# Side-chain requirements of a nanobody against an archaeal DUF4364 protein

The target, a DUF4364 family protein from a Candidatus Bathyarchaeota archaeon, or possibly one domain of it, has this sequence: MFMGRSYRSKYDIIADILEAAINGTKKTRIMHMANVNYHSFCKYFNMLLEDGLIAEIKDENGEVIYRTTEAGIEHLKMFSRFLSRMKKASEKNDF

The binder is a nanobody (VHH) that starts from this sequence: QVQLVESGGGVVQPGRSLRLSCAASGFISNIGSMGWYRQAPGKQRELVASILLRIGMENYADSVKGRFTISRDNSKNTMYLQMNSLKPEDTAVYYCATGVPKGGPRGGYTHWGQGTQVTVSS

Structure prediction before any mutation:
Amino acid sequence: MFMGRSYRSKYDIIADILEAAINGTKKTRIMHMANVNYHSFCKYFNMLLEDGLIAEIKDENGEVIYRTTEAGIEHLKMFSRFLSRMKKASEKNDF
Amino acid sequence: QVQLVESGGGVVQPGRSLRLSCAASGFISNIGSMGWYRQAPGKQRELVASILLRIGMENYADSVKGRFTISRDNSKNTMYLQMNSLKPEDTAVYYCATGVPKGGPRGGYTHWGQGTQVTVSS
């Protein structure tokens, strides 16, 4: 039974994970926000860390969080769907 | 210590091809991703192609898909950008970059070449 998830390509999963981590948060929240099953998430998330697209950092409380790096943001800009959303938000002055 | 040197830039007519090379000196183990950026006058630098080694994926900006091909020769520590069907809007300084794969606050691309000029003009 599917709970609203549809099949996604590797590119879509990577983009969703990168997008979920833009502002920095805990690993489990990124997985939830990206709507990625545990096994796929662990695989791709670790690869994104090793490829330098997500960074492990500490927040002001000393807790480990993860944030999409500058390189990660640049990769998101290459993905057409993310760039389209950014243009719409900018044109609407999304304050 | 890794140093990157780009070559292969030049002045060409629209519709022609160029092949850029990015030679890495030093031992480049633990490289997670490599990419080609470009910066045109008055514009922000943009990533146009990348290789994500762990994920096993090549990525391209929409503006270059089907025209540019990124590749790597591990035996020579060299990355290439084959640029076909060049257009005036491809005119820019092209930079290669590579990043350290570990986490931390400075994740991303940390090693950059000096740049090579590509000019496409009629």

The site is largely helical. It brings together target residues K10, Y11 and I14, a stretch from Y44 to E56 that includes the acidic pair E50 and D51, and another from T69 to R85 that includes H75. The nanobody meets this surface with its three CDR loops and part of its framework. Numbering is sequential along each chain and follows no antibody scheme.

All structures and effects described here are computed predictions, and none has been confirmed by experiment. Each variant is made from, and compared with, the working design, meaning the best sequence up to that point.

## 1. Variant G108A

G108A adds a methyl group to a CDR3 glycine whose backbone hydrogen-bonds to that of target G52. The edit is predicted to be harmless but brings no gain, so it is not kept. A108 has no stable contact, binder M57 and N59 lose some packing, and binder D62 trades a hydrogen bond to target S80 for a salt bridge with R81. The bond to G52 appears dispensable, or its loss is offset.

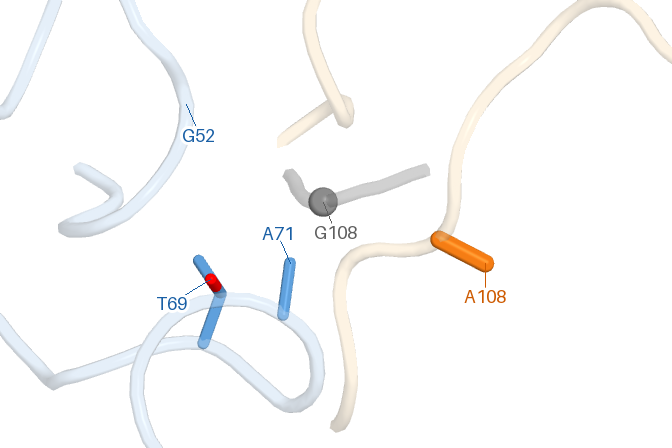
G108A beside target G52, T69 and A71, with the old residue in gray, the new in orange and target residues in blue. Dashes in these pictures mark polar contacts in a single prediction; the text goes by what most predictions agree on, which may be fewer bonds.

## 2. Variant I55L, P105R, R106S

In CDR2, I55L alters a residue that lies against target K10, I14, M47 and L48 and bonds through its backbone to D51. In CDR3, P105R replaces a proline touching target I57, and R106S an arginine with no regular partner. Predicted affinity rises sharply, and all three edits enter the working design.

L55 retains the contacts with I14, M47, L48 and D51 and adds a backbone hydrogen bond to K10, while R105 and S106 make no lasting contact. Leucine, which branches farther from the backbone, may fit this hydrophobic patch more comfortably, but the gain cannot be assigned to one edit.

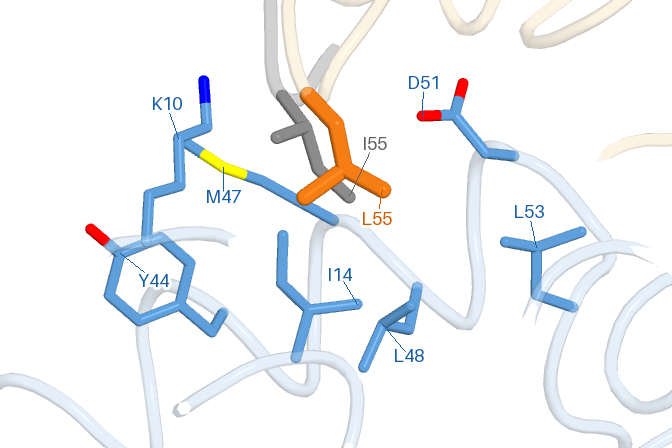
I55L among target K10, I14, M47, L48 and D51.

## 3. Variant R54K, L55N, G107H

R54K changes a CDR2 arginine that rests on target M47, E50 and D51 and forms a salt bridge with E50. L55N puts an amide at the hydrophobic patch, and G107H enlarges a CDR3 glycine that grazes target T69. Together they are expected to hurt badly. No reliable pose emerges, so new contacts cannot be described. A polar group in place of leucine is a plausible cause, though it is not tested alone.

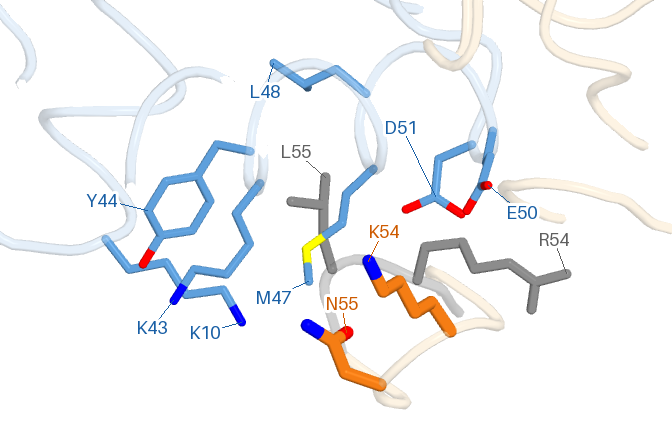
R54K and L55N laid onto the earlier design's pose, near target K10, M47, L48, E50 and D51.

## 4. Variant S50N

S50N lengthens a CDR2 serine that touches target H75 and hydrogen-bonds to it. Predicted affinity falls steeply. N50 fails to hold the histidine, and binder L47 and L52 also lose it, while binder M57 and N59 pick it up. The larger side chain probably disturbs close packing around the ring.

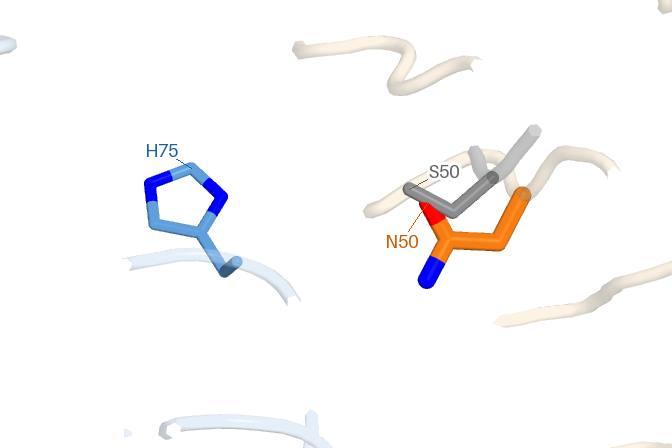
S50N next to target H75.

## 5. Variant L55Y

L55Y places an aromatic ring where the binder's leucine meets target I14, M47 and L48. This edit is predicted to be very harmful. The nanobody can no longer be placed with confidence, and one inference is that the patch cannot accommodate tyrosine's bulk or its hydroxyl.

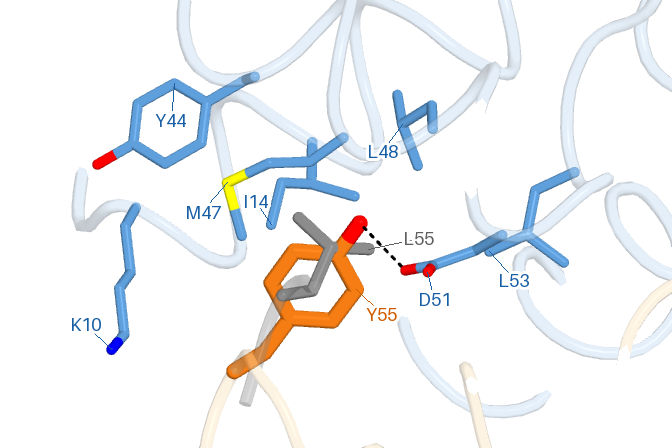
L55Y with target I14, Y44, M47 and L48.

## 6. Variant G32R

G32R puts a long, positive side chain on a CDR1 glycine that only brushes target E50 and D51. The result is a large decrease in predicted affinity. In a shifted pose, R32 lies against D51 and binder R54 forms a salt bridge with it. However, binder S33 loses its hold on D51, and binder Y37 its hydrogen bond to target E74. Crowding seems to outweigh the attraction of opposite charges.

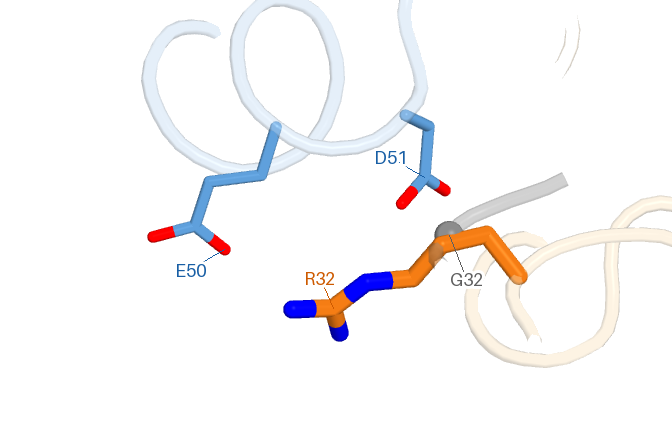
G32R beside target E50 and D51.

## 7. Variant S33Q, L55I, G108D

S33Q extends a CDR1 serine that touches target D51 and bonds to its backbone. L55I returns isoleucine to the hydrophobic patch, and G108D adds an acid where CDR3 skims target G52 and T69. Predicted affinity falls far below that of the working design.

Q33 keeps the hydrogen bond without the packing, I55 keeps leucine's contacts, and D108 finds no stable partner. The binder shifts, gaining backbone bonds to target E50 and E70 while its framework residues Y37 and L47 leave target E74. That displacement may explain the loss, but which edit drives it is unresolved.

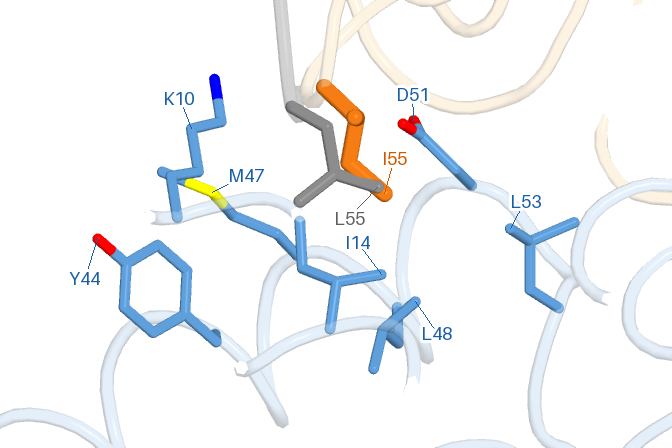
L55I among target K10, I14, M47, L48 and D51.

## 8. Variant S50L

S50L exchanges the serine bonded to target H75 for a larger, nonpolar residue. It is expected to hurt considerably. The pose moves, L50 makes only glancing contact with target A71, and binder L47 again parts from H75. As with asparagine, the side chain is probably too big for the space.

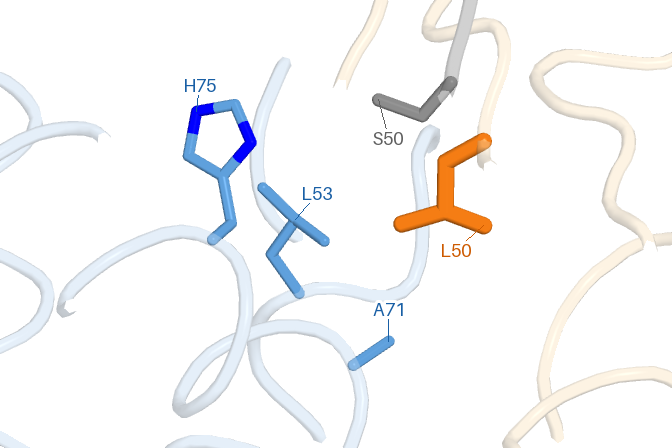
S50L near target L53, A71 and H75.

## 9. Variant L52M, P101N, G108Y

L52M alters a CDR2 leucine seated against target D51, L53 and H75. In CDR3, P101N and G108Y replace residues in light contact with the target, the first at E50 and the second at G52 and T69. The combination is predicted to be strongly harmful. With no dependable pose, contacts cannot show whether the loss of leucine's shape or the changes in CDR3 matter more.

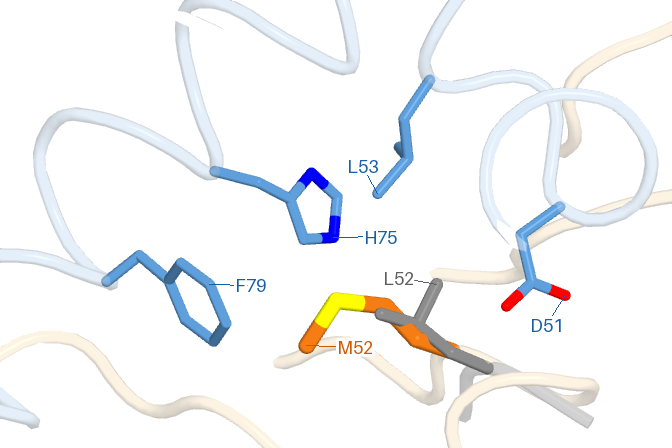
L52M with target D51, L53, H75 and F79.

## 10. Variant L52V, R54N, G107A

L52V shortens the same leucine, R54N removes the charge paired with target E50, and G107A adds a methyl near target T69. Predicted affinity decreases greatly, and the binding geometry is uncertain. Two shorter CDR2 side chains might fail to reach the surface around target D51, although neither edit is isolated.

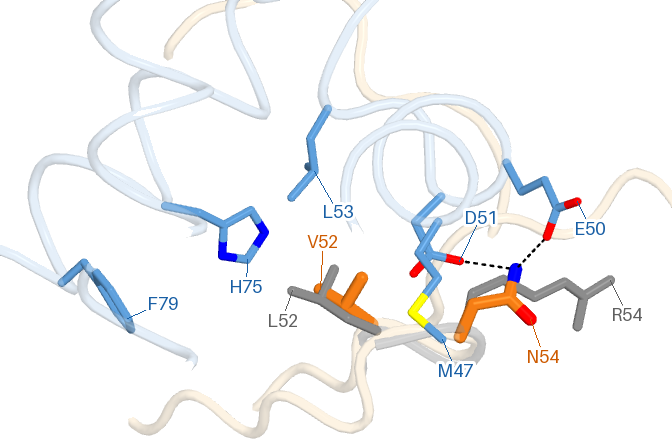
R54N and L52V near target M47, E50, D51, L53 and H75.

## 11. Variant S106E

S106E introduces a negative charge at a CDR3 position with no persistent target contact. Predicted affinity is essentially unchanged, and the working design keeps serine. E106 also stays free of the target, though binder P101 gains contact with target E50. The glutamate probably faces solvent.

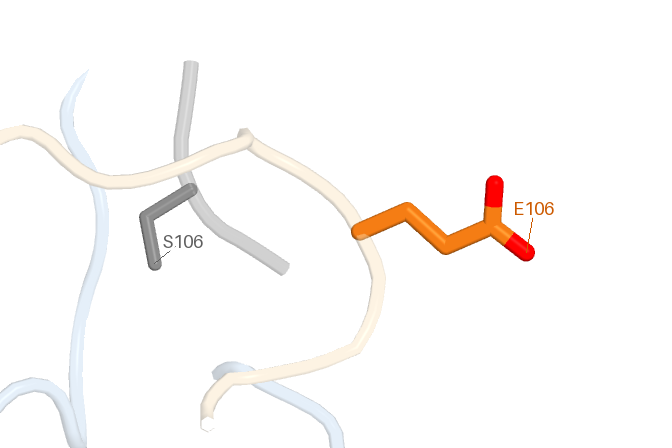
S106E with the old binder laid onto the new pose and no target residue close enough to draw.

## 12. Variant G104S

G104S gives a small polar side chain to another CDR3 residue without a regular partner. The edit is expected neither to help nor to hurt, and it is not carried forward. S104 likewise forms no stable contact, suggesting that this part of the loop has room to spare.

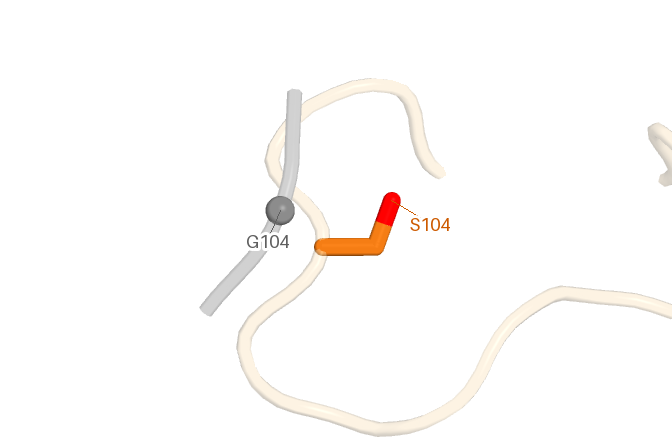
G104S, with no target residue near enough to be shown.

## 13. Variant L52D, L55I, Y109F

L52D makes an acid of the leucine touching target D51, L53 and H75. It comes with L55I at the hydrophobic patch and Y109F, which removes the hydroxyl from a CDR3 tyrosine resting on target A71. A large fall in predicted affinity follows, with no trustworthy pose. A carboxylate at binder position 52 could repel D51 and forfeit nonpolar packing, but the other edits may contribute.

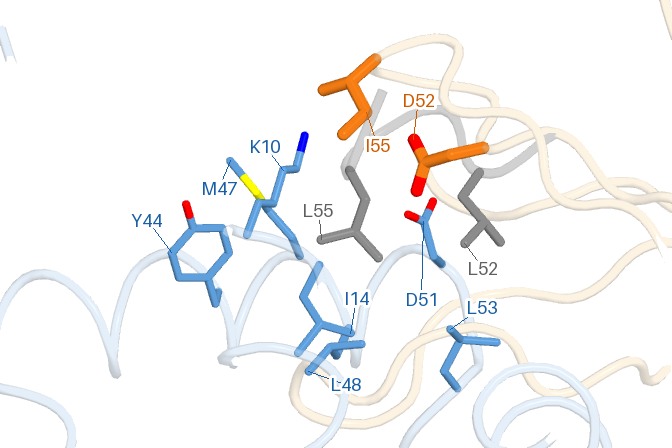
L55I and L52D laid onto the earlier design's pose, near target I14, M47, L48, D51 and L53.

## 14. Variant R54I

R54I substitutes a branched hydrocarbon for the arginine that lies along target M47, E50 and D51 and pairs with E50. On its own, it is predicted to be severely harmful. The model offers no convincing pose, but isoleucine presumably lacks the reach and positive charge that suit this acidic surface.

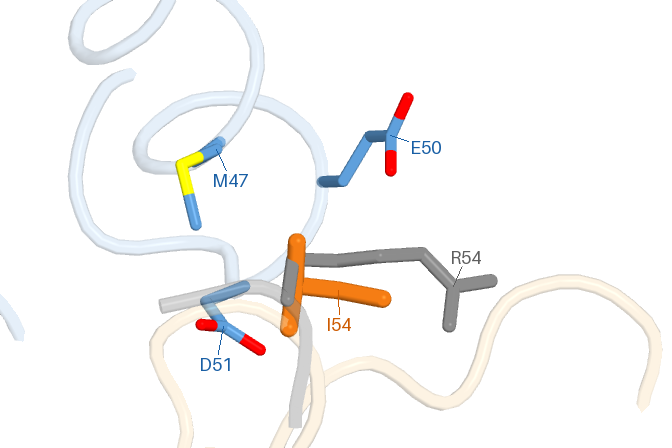
R54I beside target M47, E50 and D51.

## 15. Variant R54K

R54K, now made alone, replaces the same arginine at target M47, E50 and D51 with lysine. Predicted affinity increases, and this variant becomes the working design.

K54 keeps all three packing partners and the backbone bond to D51, but not the salt bridge with E50. Elsewhere, target R85 forms a salt bridge with binder D62 and comes close to the like charge of binder K65. A long, flexible cation seems to matter more than the particular salt bridge, although the contacts do not clearly explain lysine's advantage. The loss in variant 3 now points toward L55N or G107H.

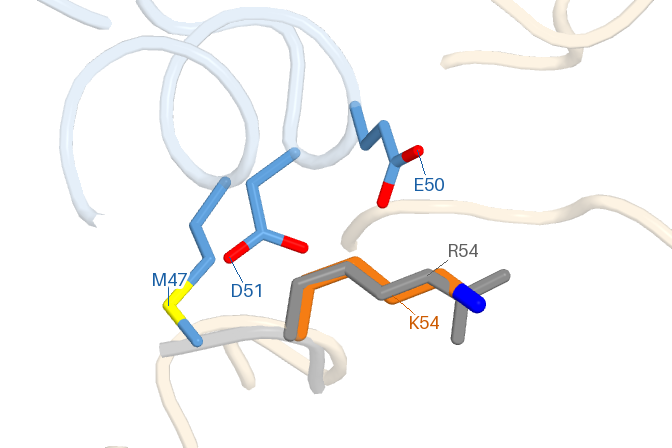
R54K beside target M47, E50 and D51.

## 16. Variant S50T

S50T adds a methyl group to the serine at target H75 while preserving its hydroxyl. Predicted affinity falls markedly. T50 still touches H75 and hydrogen-bonds to it, yet binder L47 and N59 lose the histidine, N59 meets target M78, and binder L52 leaves target D51. All three replacements of S50 thus separate L47 from H75, which suggests that small size matters even when the hydrogen bond survives.

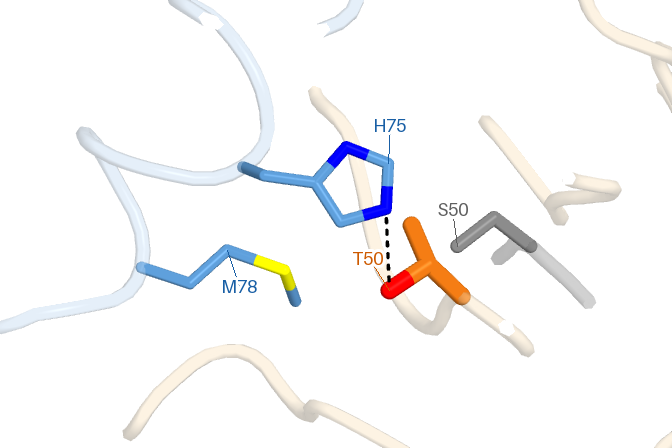
S50T with target H75 and M78.

## 17. Variant G32H, L52E, M57K

G32H enlarges the glycine beside target E50 and D51, and L52E puts an acid in place of the leucine at target D51, L53 and H75. M57K charges a CDR2 position that lies against target K10, Y11 and F79. These edits are expected to hurt greatly, and they yield no well-defined pose. Crowding at binder position 32 and repulsion from target D51 and K10 are all possible, but cannot be separated.

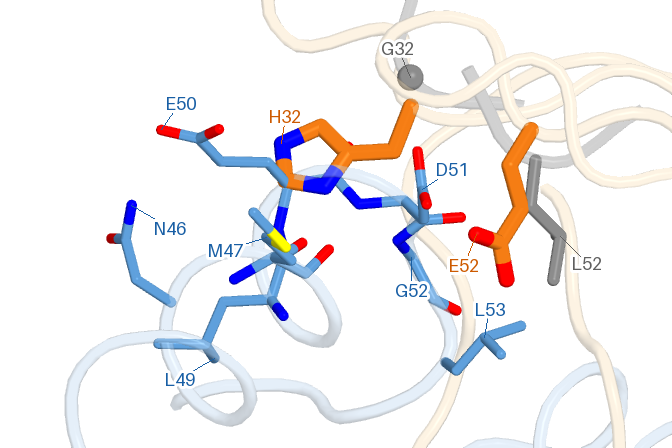
G32H and L52E laid onto the earlier design's pose, near target E50, D51, G52 and L53.

## The resulting design and what the target favors

The best design overall is variant 15, which carries R54K, I55L, P105R and R106S: QVQLVESGGGVVQPGRSLRLSCAASGFISNIGSMGWYRQAPGKQRELVASILLKLGMENYADSVKGRFTISRDNSKNTMYLQMNSLKPEDTAVYYCATGVPKGGRSGGYTHWGQGTQVTVSS

Its predicted affinity is far above that of the start, and its interface is modelled with moderate confidence. In this model, binder R105 also forms a salt bridge with target E56.

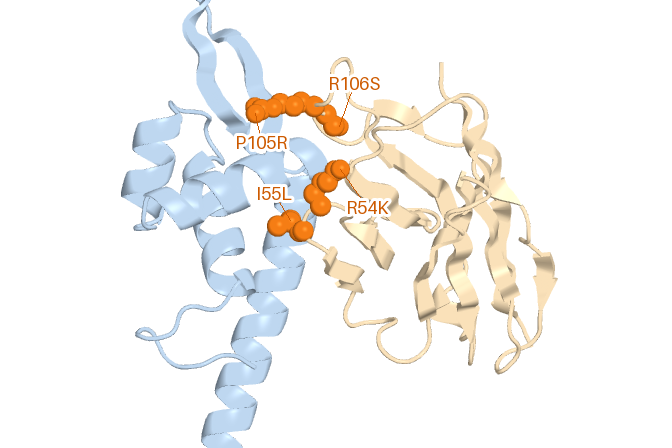
The whole final complex, with the target in pale blue, the binder in pale orange and the side chains that differ from the start as orange spheres.

The predictions favor an interface carried by CDR2. They prefer a small serine at binder position 50 against target H75, and a long, positive side chain at 54 beside target E50 and D51, with lysine ahead of arginine. At 55 they favor leucine on target I14, M47 and L48. The nonpolar binder residues L52 and M57 also appear worth keeping, though they are changed only alongside other edits.

Around this core, binder S33 holds target D51, framework Y37 and L47 meet target E74, and framework D62 pairs with target R81 and R85. Binder positions 104, 106 and 108 tolerate the single edits tried. The predictions argue against extra bulk at 32 or 50, a short neutral residue at 54 and tyrosine at 55, and, less directly, against polar or charged replacements for the nonpolar side chains at 52, 55 and 57.